User: This site mixes acidic side chains, a hydrophobic patch and exposed backbone, so a binder has to satisfy charged, greasy and hydrogen-bonding groups side by side. How does this nanobody meet its target, an immunoglobulin subtype domain-containing protein from Cyprininae?

Target: MVSIDSTILIMMKDELSVCFSSDEISVKVGEELKLDVLLTNTKKVVHQNKISKEWTVVWKRRGGVRSDRLIVRDGNLTINEFKARDAGTYRVLDFDDEILITMTVTGERSSVDV

Starting nanobody: QVQLQESGGGLVQPGGSLRLSCAASGFTISSYTMGWFRQAPGKEREFVAASNSFRGSTNYADSVKGRFTISTDNAKNTVYLQMNSLNSGDTAVYYCAAAHPFLAYLDDEKRYAYWGQGTQVTVSS

Modelled complex:
Amino acid sequence: MVSIDSTILIMMKDELSVCFSSDEISVKVGEELKLDVLLTNTKKVVHQNKISKEWTVVWKRRGGVRSDRLIVRDGNLTINEFKARDAGTYRVLDFDDEILITMTVTGERSSVDV
Amino acid sequence: QVQLQESGGGLVQPGGSLRLSCAASGFTISSYTMGWFRQAPGKEREFVAASNSFRGSTNYADSVKGRFTISTDNAKNTVYLQMNSLNSGDTAVYYCAAAHPFLAYLDDEKRYAYWGQGTQVTVSS
């Protein structure tokens, strides 16, 4: 396996993080987040809440998991109204539980900067 | 500091061709979704083309399919838009833009965090 850290480094070693503030995806609170990160071999997606540090399964292919925050729409991982509790690290895992993608999402207040 | 600089615009006759260039600095284009948008006088800015190297995909607006081609030169950190068979409806300011590669809906300008200043393309009758 390319380790989780190696996978992130492979995805982010081209300085994407520098241009978008350290690999993070910034989303204004209250706005929609749509991510095209579900690969053909994706089994599930897990999320670590930034505050509690706990990992939960938020999506599974052919699931039995229902997240109140996250759905798949048109093949995209979707949060309709981003909230502070949605921030944190998401991992996309294959059927061997190897990490395909790791991404960190941060929330920012929308409209406060008018 | 991130910058996108378009060039290659100009005056062209109907049926002619132009190649637009967008030189990027402050980031590596192979790690981003790169897009082209255009804005004609009195109209809203509209999607033209995008390239997402993470998914290995390209997208084109219906009005330019078969005529325009987006491409990249990673060694020069430059994105191109080859425009063929130009007509008067292609007259616009063309903008280069960049978005996080994981974001969906690449035809939505709200996905793009960085923008160039634009280059004018005029198709004379």

Reply: All structures and binding changes here are computed predictions, not measurements. Numbering runs sequentially along each chain, without an antibody scheme.

In the binder's CDR3 loop, Phe102 rests against target Ile25, Val37, Ile101 and Met103, and His100 against target Ile25. The backbones of binder Phe102 and Ala104 pair with those of target Asp36 and Lys34, while binder Tyr105 hydrogen-bonds to target Lys34 and Asp74. In CDR2, Phe54 touches target Ile101, and Arg55 forms a salt bridge with target Asp36.

User: Compare each trial with the parent, the best design so far. First, what is the effect of giving the binder arginine in place of Ser31 and histidine in place of Tyr105?

Reply: Predicted binding suffers greatly. Binder Ser31 has no stable contact to lose, whereas Tyr105 bonds to target Lys34 and Asp74. The variant has no reliable pose, so neither mutation can be singled out.

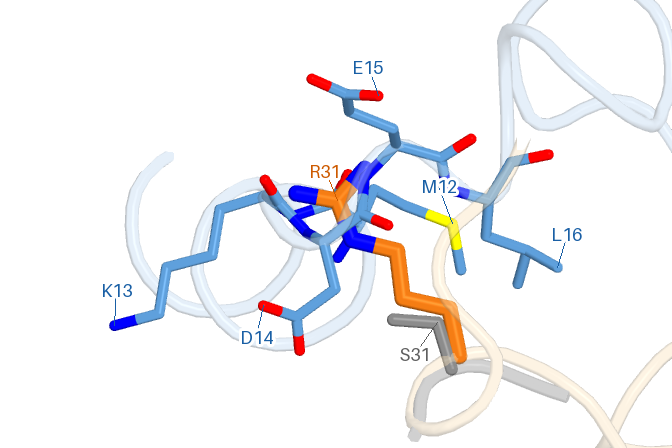
Arginine (orange) in place of binder Ser31 (gray), overlaid on the parent's pose, with target Met12 through Leu16 in blue. Only one of the repeated predictions is pictured each time, with dashes for its possible hydrogen bonds; a bond that most other predictions lack is treated as absent in the text.

User: Is it bad news to put proline in place of Gly26, alanine in place of His100, threonine in place of Phe102 and isoleucine in place of Tyr114?

Reply: Yes, very bad news for predicted binding. No dependable pose emerges. Shrinking binder His100 and Phe102 plausibly uncovers the hydrophobic patch around target Ile25, though the other mutations may contribute.

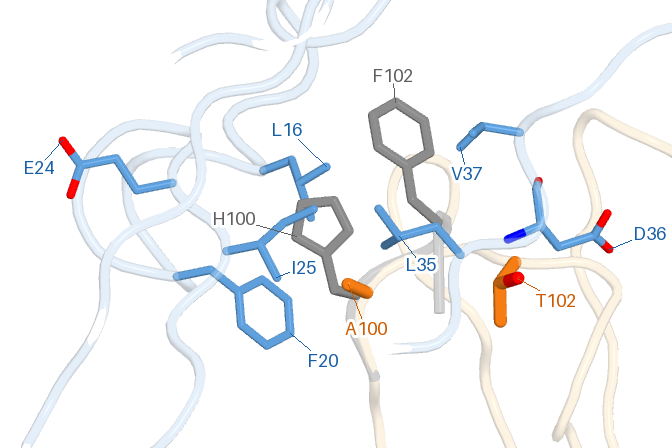
Threonine in place of binder Phe102 and alanine in place of His100, overlaid on the parent's pose, with target Ile25 and Val37.

User: With threonine in place of Gly26, proline in place of Arg55, glycine in place of Ala99 and lysine in place of Arg111, does predicted binding match, exceed or fall short of the parent's?

Reply: It is predicted to fall far short. Proline cannot reproduce binder Arg55's salt bridge with target Asp36. That is only a possible cause, since the pose is uncertain and the mutations come together.

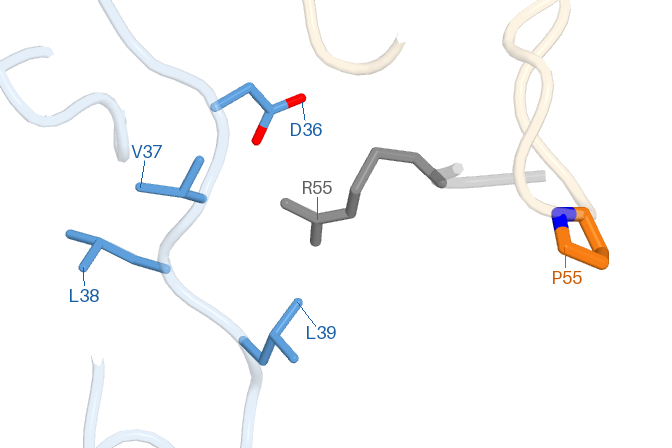
Proline in place of binder Arg55, overlaid on the parent's pose, with target Asp36 through Leu39.

User: Is the binder worse with arginine in place of Pro101, glycine in place of Leu103, glutamate in place of Leu106 and tyrosine in place of Arg111?

Reply: Yes, it is predicted to bind far worse. The replaced residues at most graze the target, and the variant cannot be placed reliably, so contacts do not explain the loss.

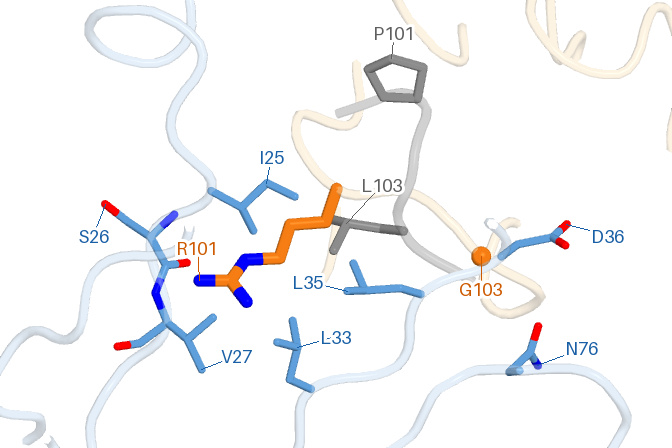
Arginine in place of binder Pro101 and glycine in place of Leu103, overlaid on the parent's pose, with target Ile25, Leu33 and Leu35.

User: Characterise the effect of arginine in place of both His100 and Pro101, leucine in place of Phe102 and tyrosine in place of Arg111.

Reply: Modelled binding suffers severely, with no trustworthy pose. The parent's His100 and Phe102 both lean on target Ile25, and replacing their rings may spoil that fit.

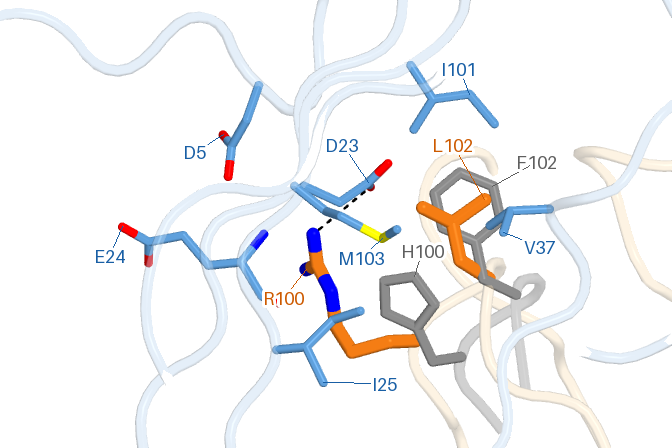
Leucine in place of binder Phe102 and arginine in place of His100, with target Ile25, Val37 and Met103.

User: Are leucine in place of Phe27, valine in place of Phe54, methionine in place of Ala104 and tryptophan in place of Ala113 bad news?

Reply: Yes, predicted binding drops sharply. Binder Ala104 sits against target Lys34 and Asn76, where methionine might crowd the backbone pairing. Valine might also lose binder Phe54's contact with target Ile101. Without a settled pose, both ideas are conjecture.

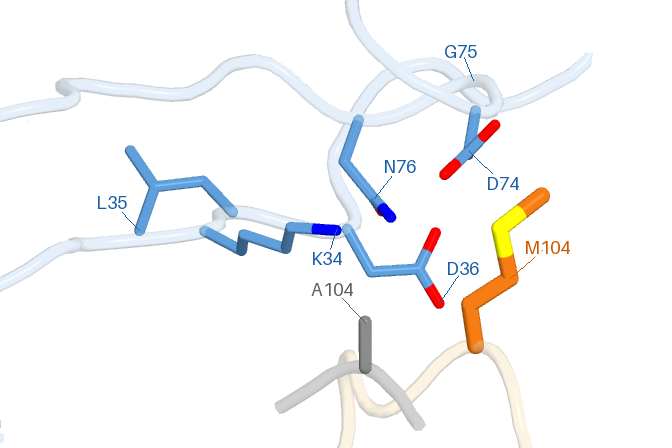
Methionine in place of binder Ala104, with target Lys34, Asp74 and Asn76.

User: Does a variant with histidine in place of Tyr105 and tyrosine in place of Arg111 retain, exceed or fall short of the parent's predicted binding?

Reply: It exceeds it in the prediction and becomes the parent. Binder His105 gives up tyrosine's bond to target Asp74, lies along target Glu32, Leu33 and Lys34, and bonds to that lysine's backbone. Binder Tyr111 hydrogen-bonds to the backbone of target Glu32, a residue arginine only brushes.

The pose shifts, bringing binder Leu103 onto target Ile25, binder Lys110 into a salt bridge with target Glu31, and binder Tyr114 into a hydrogen bond with target Asp23. A closer fit along the target's backbone may explain the gain. Each mutation also appears in an earlier losing trial, so context matters.

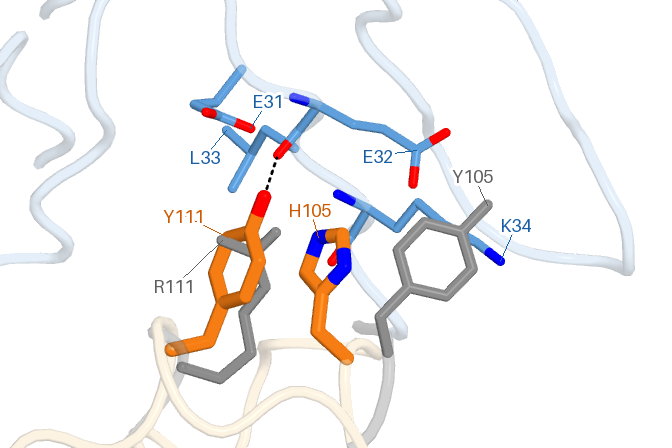
Histidine in place of binder Tyr105 and tyrosine in place of Arg111, the old binder overlaid on the new pose, with target Glu31 through Lys34.

User: Is the binder worse with leucine in place of Phe54 and glycine in place of Pro101?

Reply: Yes, computed binding is much worse. The pose moves, and binder residue 54 trades target Leu39 for Cys19. Glycine loses proline's contact with target Phe20, and binder Tyr114 releases target Asp23. A floppier CDR3 may contribute.

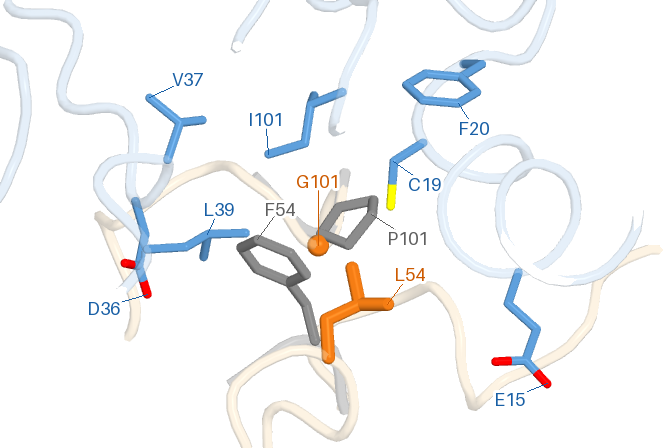
Leucine in place of binder Phe54 and glycine in place of Pro101, with target Cys19, Phe20 and Leu39.

User: What is the effect of arginine in place of both Asn52 and Pro101?

Reply: Predicted binding improves, and both mutations carry forward. Binder Arg52 forms a salt bridge with target Asp36, where asparagine has no lasting contact. Binder Arg101 exchanges proline's packing against target Phe20 for a salt bridge with target Asp23. Pairing these charges appears to outweigh the loss of hydrogen bonds from binder Tyr32 and Tyr114 to target Asp23.

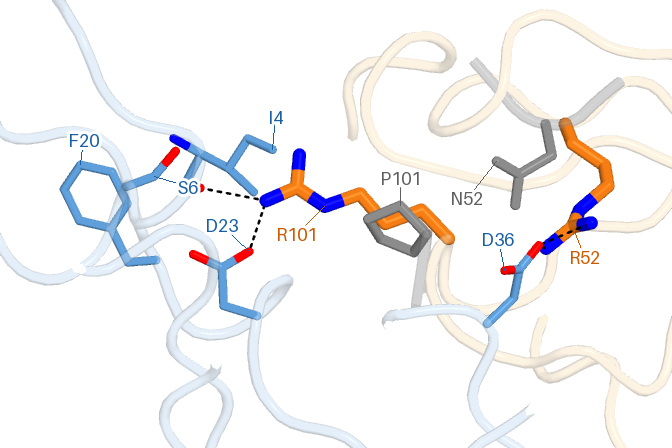
Arginine in place of binder Asn52 and Pro101, with target Phe20, Asp23 and Asp36.

User: Are asparagine in place of His100 and valine in place of Leu106 bad news?

Reply: Neither good nor bad: predicted binding is about the same, and the parent stays. Binder residue 100 moves its hydrogen bond from the backbone of target Ser22 to that of Glu24, while binder residue 106 remains out of contact. Other changes seem to cancel: binder Phe102 trades target Ile25 for Asp23, binder Lys110 settles against target Glu31, and binder Arg55 loses its bond to target Leu38's backbone.

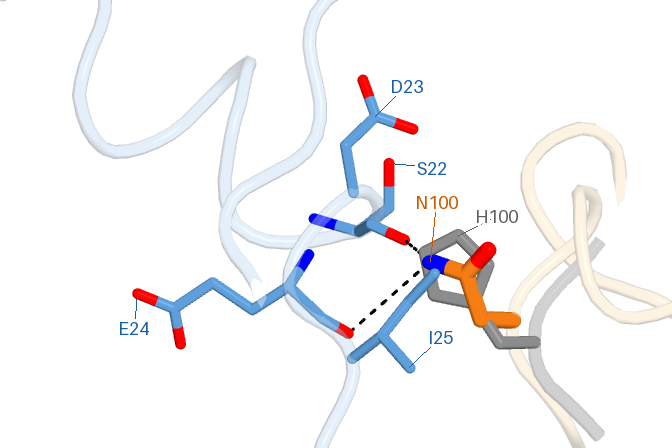
Asparagine in place of binder His100, with target Ser22 through Ile25.

User: With isoleucine in place of Phe54 and tyrosine in place of His100, does the variant match, exceed or fall short of the parent?

Reply: Its expected binding falls far short. Binder Ile54 keeps target Leu39 but loses Ile101. Binder Tyr100 only skims target Glu24, forfeiting histidine's contacts with target Ser22, Asp23 and Ile25. The larger ring may fit poorly there.

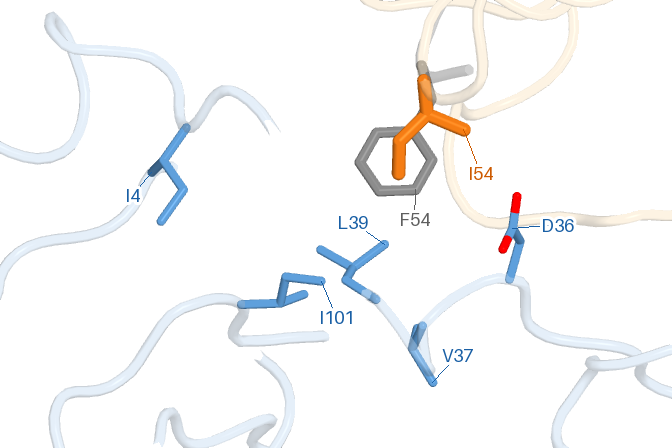
Isoleucine in place of binder Phe54, with target Leu39 and Ile101.

User: Is the binder worse with tyrosine in place of Phe54 and tryptophan in place of Phe102?

Reply: Yes, it is predicted to bind worse. Binder Tyr54 leaves target Leu39 and Ile101 to hydrogen-bond with Asp36. Binder Trp102 keeps its backbone pairing but loses target Ile25 and Val37, and binder Arg55 releases target Leu38. The new polar contact apparently cannot repay these losses.

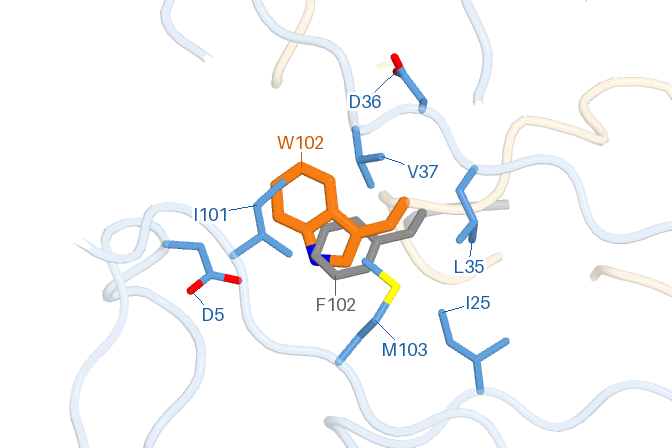
Tryptophan in place of binder Phe102, with target Ile25, Val37, Ile101 and Met103.

User: Characterise threonine in place of Ser57, leucine in place of Ala99, arginine in place of His100 and tyrosine in place of His105.

Reply: Predicted binding suffers heavily. Binder His100's contacts around target Asp23 and binder His105's along target Glu32 to Lys34 are at risk, but with no credible pose the cause stays unresolved.

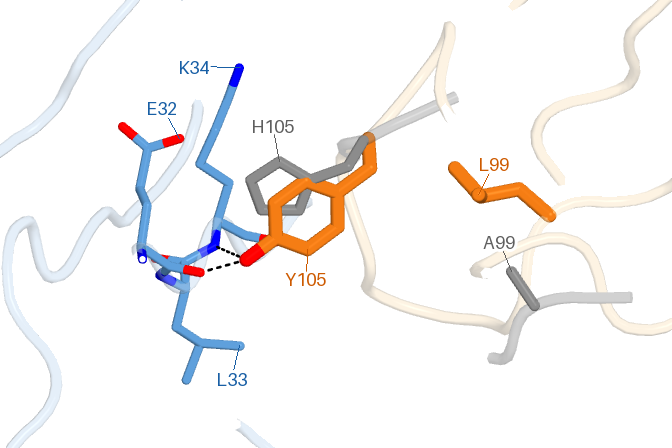
Tyrosine in place of binder His105 and leucine in place of Ala99, with target Glu32, Leu33 and Lys34.

User: Are glycine in place of Arg52 and lysine in place of Arg55 bad news?

Reply: Yes, modelled binding weakens. Binder Lys55 preserves arginine's contacts with target Asp36 and Leu38, whereas binder Gly52 loses the salt bridge to that aspartate. This suggests glycine is the costlier mutation, although it is not tested alone.

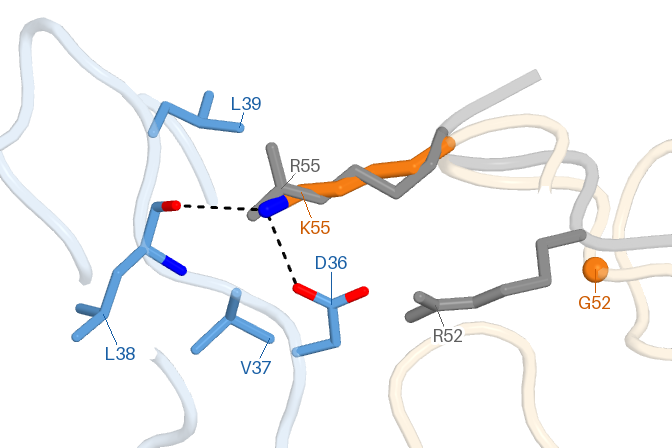
Lysine in place of binder Arg55 and glycine in place of Arg52, with target Asp36 through Leu39.

User: With serine in place of Arg52 and leucine in place of Tyr111, does the variant match, exceed or fall short of the parent?

Reply: Its computed binding falls far short. Serine loses the salt bridge to target Asp36, and leucine the bond to target Glu32's backbone. The pose shifts, and binder Leu103 leaves target Ile25. Binder His105 still bonds to target Lys34, but no longer to its backbone. Removing separate anchors together probably unsettles the interface.

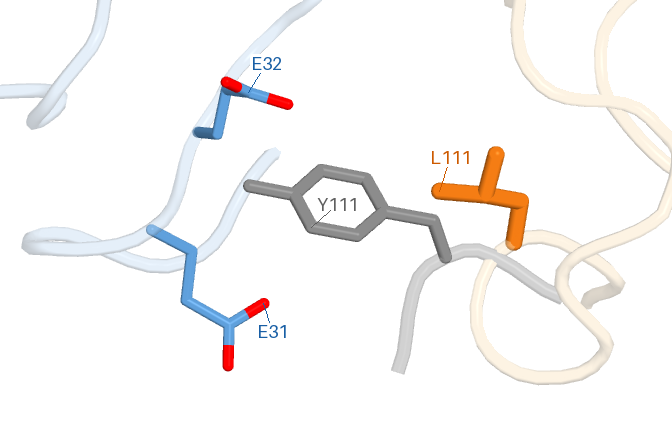
Leucine in place of binder Tyr111, with target Glu31 and Glu32.

User: Is the binder worse with arginine in place of Ser31, glutamine in place of Ser53, leucine in place of Ala99 and asparagine in place of His100?

Reply: No, it is predicted to bind better, and all these mutations are kept. Binder Asn100 hydrogen-bonds to target Asp23 and the Glu24 backbone, replacing histidine's bond to target Ser22. Binder Lys110 and Tyr111 nestle against target Glu31 and Glu32, although binder Arg55 loses target Leu38 and binder Phe102 loses target Ile25.

Binder Arg31 only grazes target Ser21 and Asp23, and binder Gln53 and Leu99 make no stable contact. Since Asn100 also appears in a neutral trial, these companions may help through charge or loop shape.

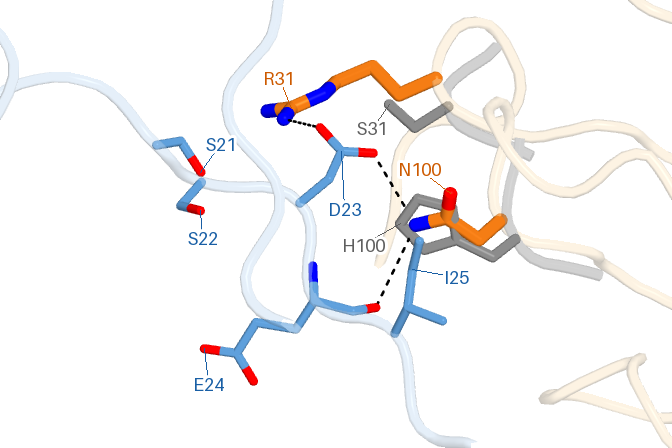
Asparagine in place of binder His100 and arginine in place of Ser31, with target Ser21 through Ile25.

User: Which design is best overall, and what does this target want?

Reply: That last variant, with a confidently modelled interface and far better predicted binding than the start: QVQLQESGGGLVQPGGSLRLSCAASGFTISRYTMGWFRQAPGKEREFVAASRQFRGSTNYADSVKGRFTISTDNAKNTVYLQMNSLNSGDTAVYYCAALNRFLAHLDDEKYYAYWGQGTQVTVSS

It carries the new residues Arg31, Arg52, Gln53, Leu99, Asn100, Arg101, His105 and Tyr111.

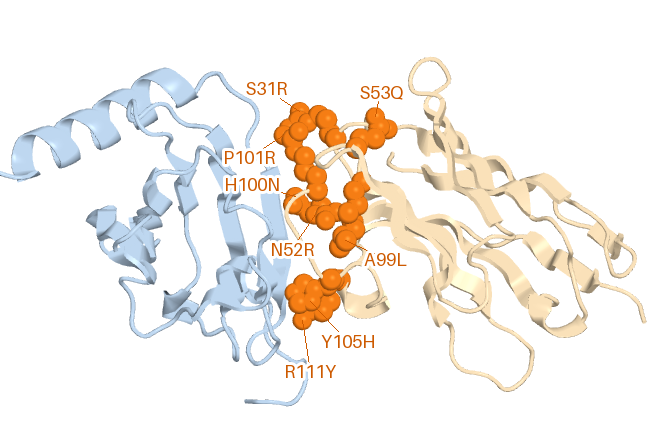
The final complex, with the target pale blue, the binder pale orange and side chains that differ from the start as orange spheres.

The predictions favor positive side chains facing the target's acids: binder Arg52 and Arg55 at target Asp36, binder Arg101 at target Asp23, and binder Lys110 at target Glu31. For the hydrophobic surface, they favor binder Phe102 against target Val37, Ile101 and Met103, binder Phe54 against target Leu39, and binder Leu103 against target Ile25.

They also favor hydrogen bonds to the target's backbone, from the main chain of binder Phe102 and the small Ala104, and from compact, polar Asn100 and His105 and aromatic Tyr111.

They disfavor designs that replace binder Phe54 or Phe102, strip charge from beside target Asp36, or put bulky residues at binder positions 100 or 104. Every trial combines mutations, so each preference for a single position remains an inference.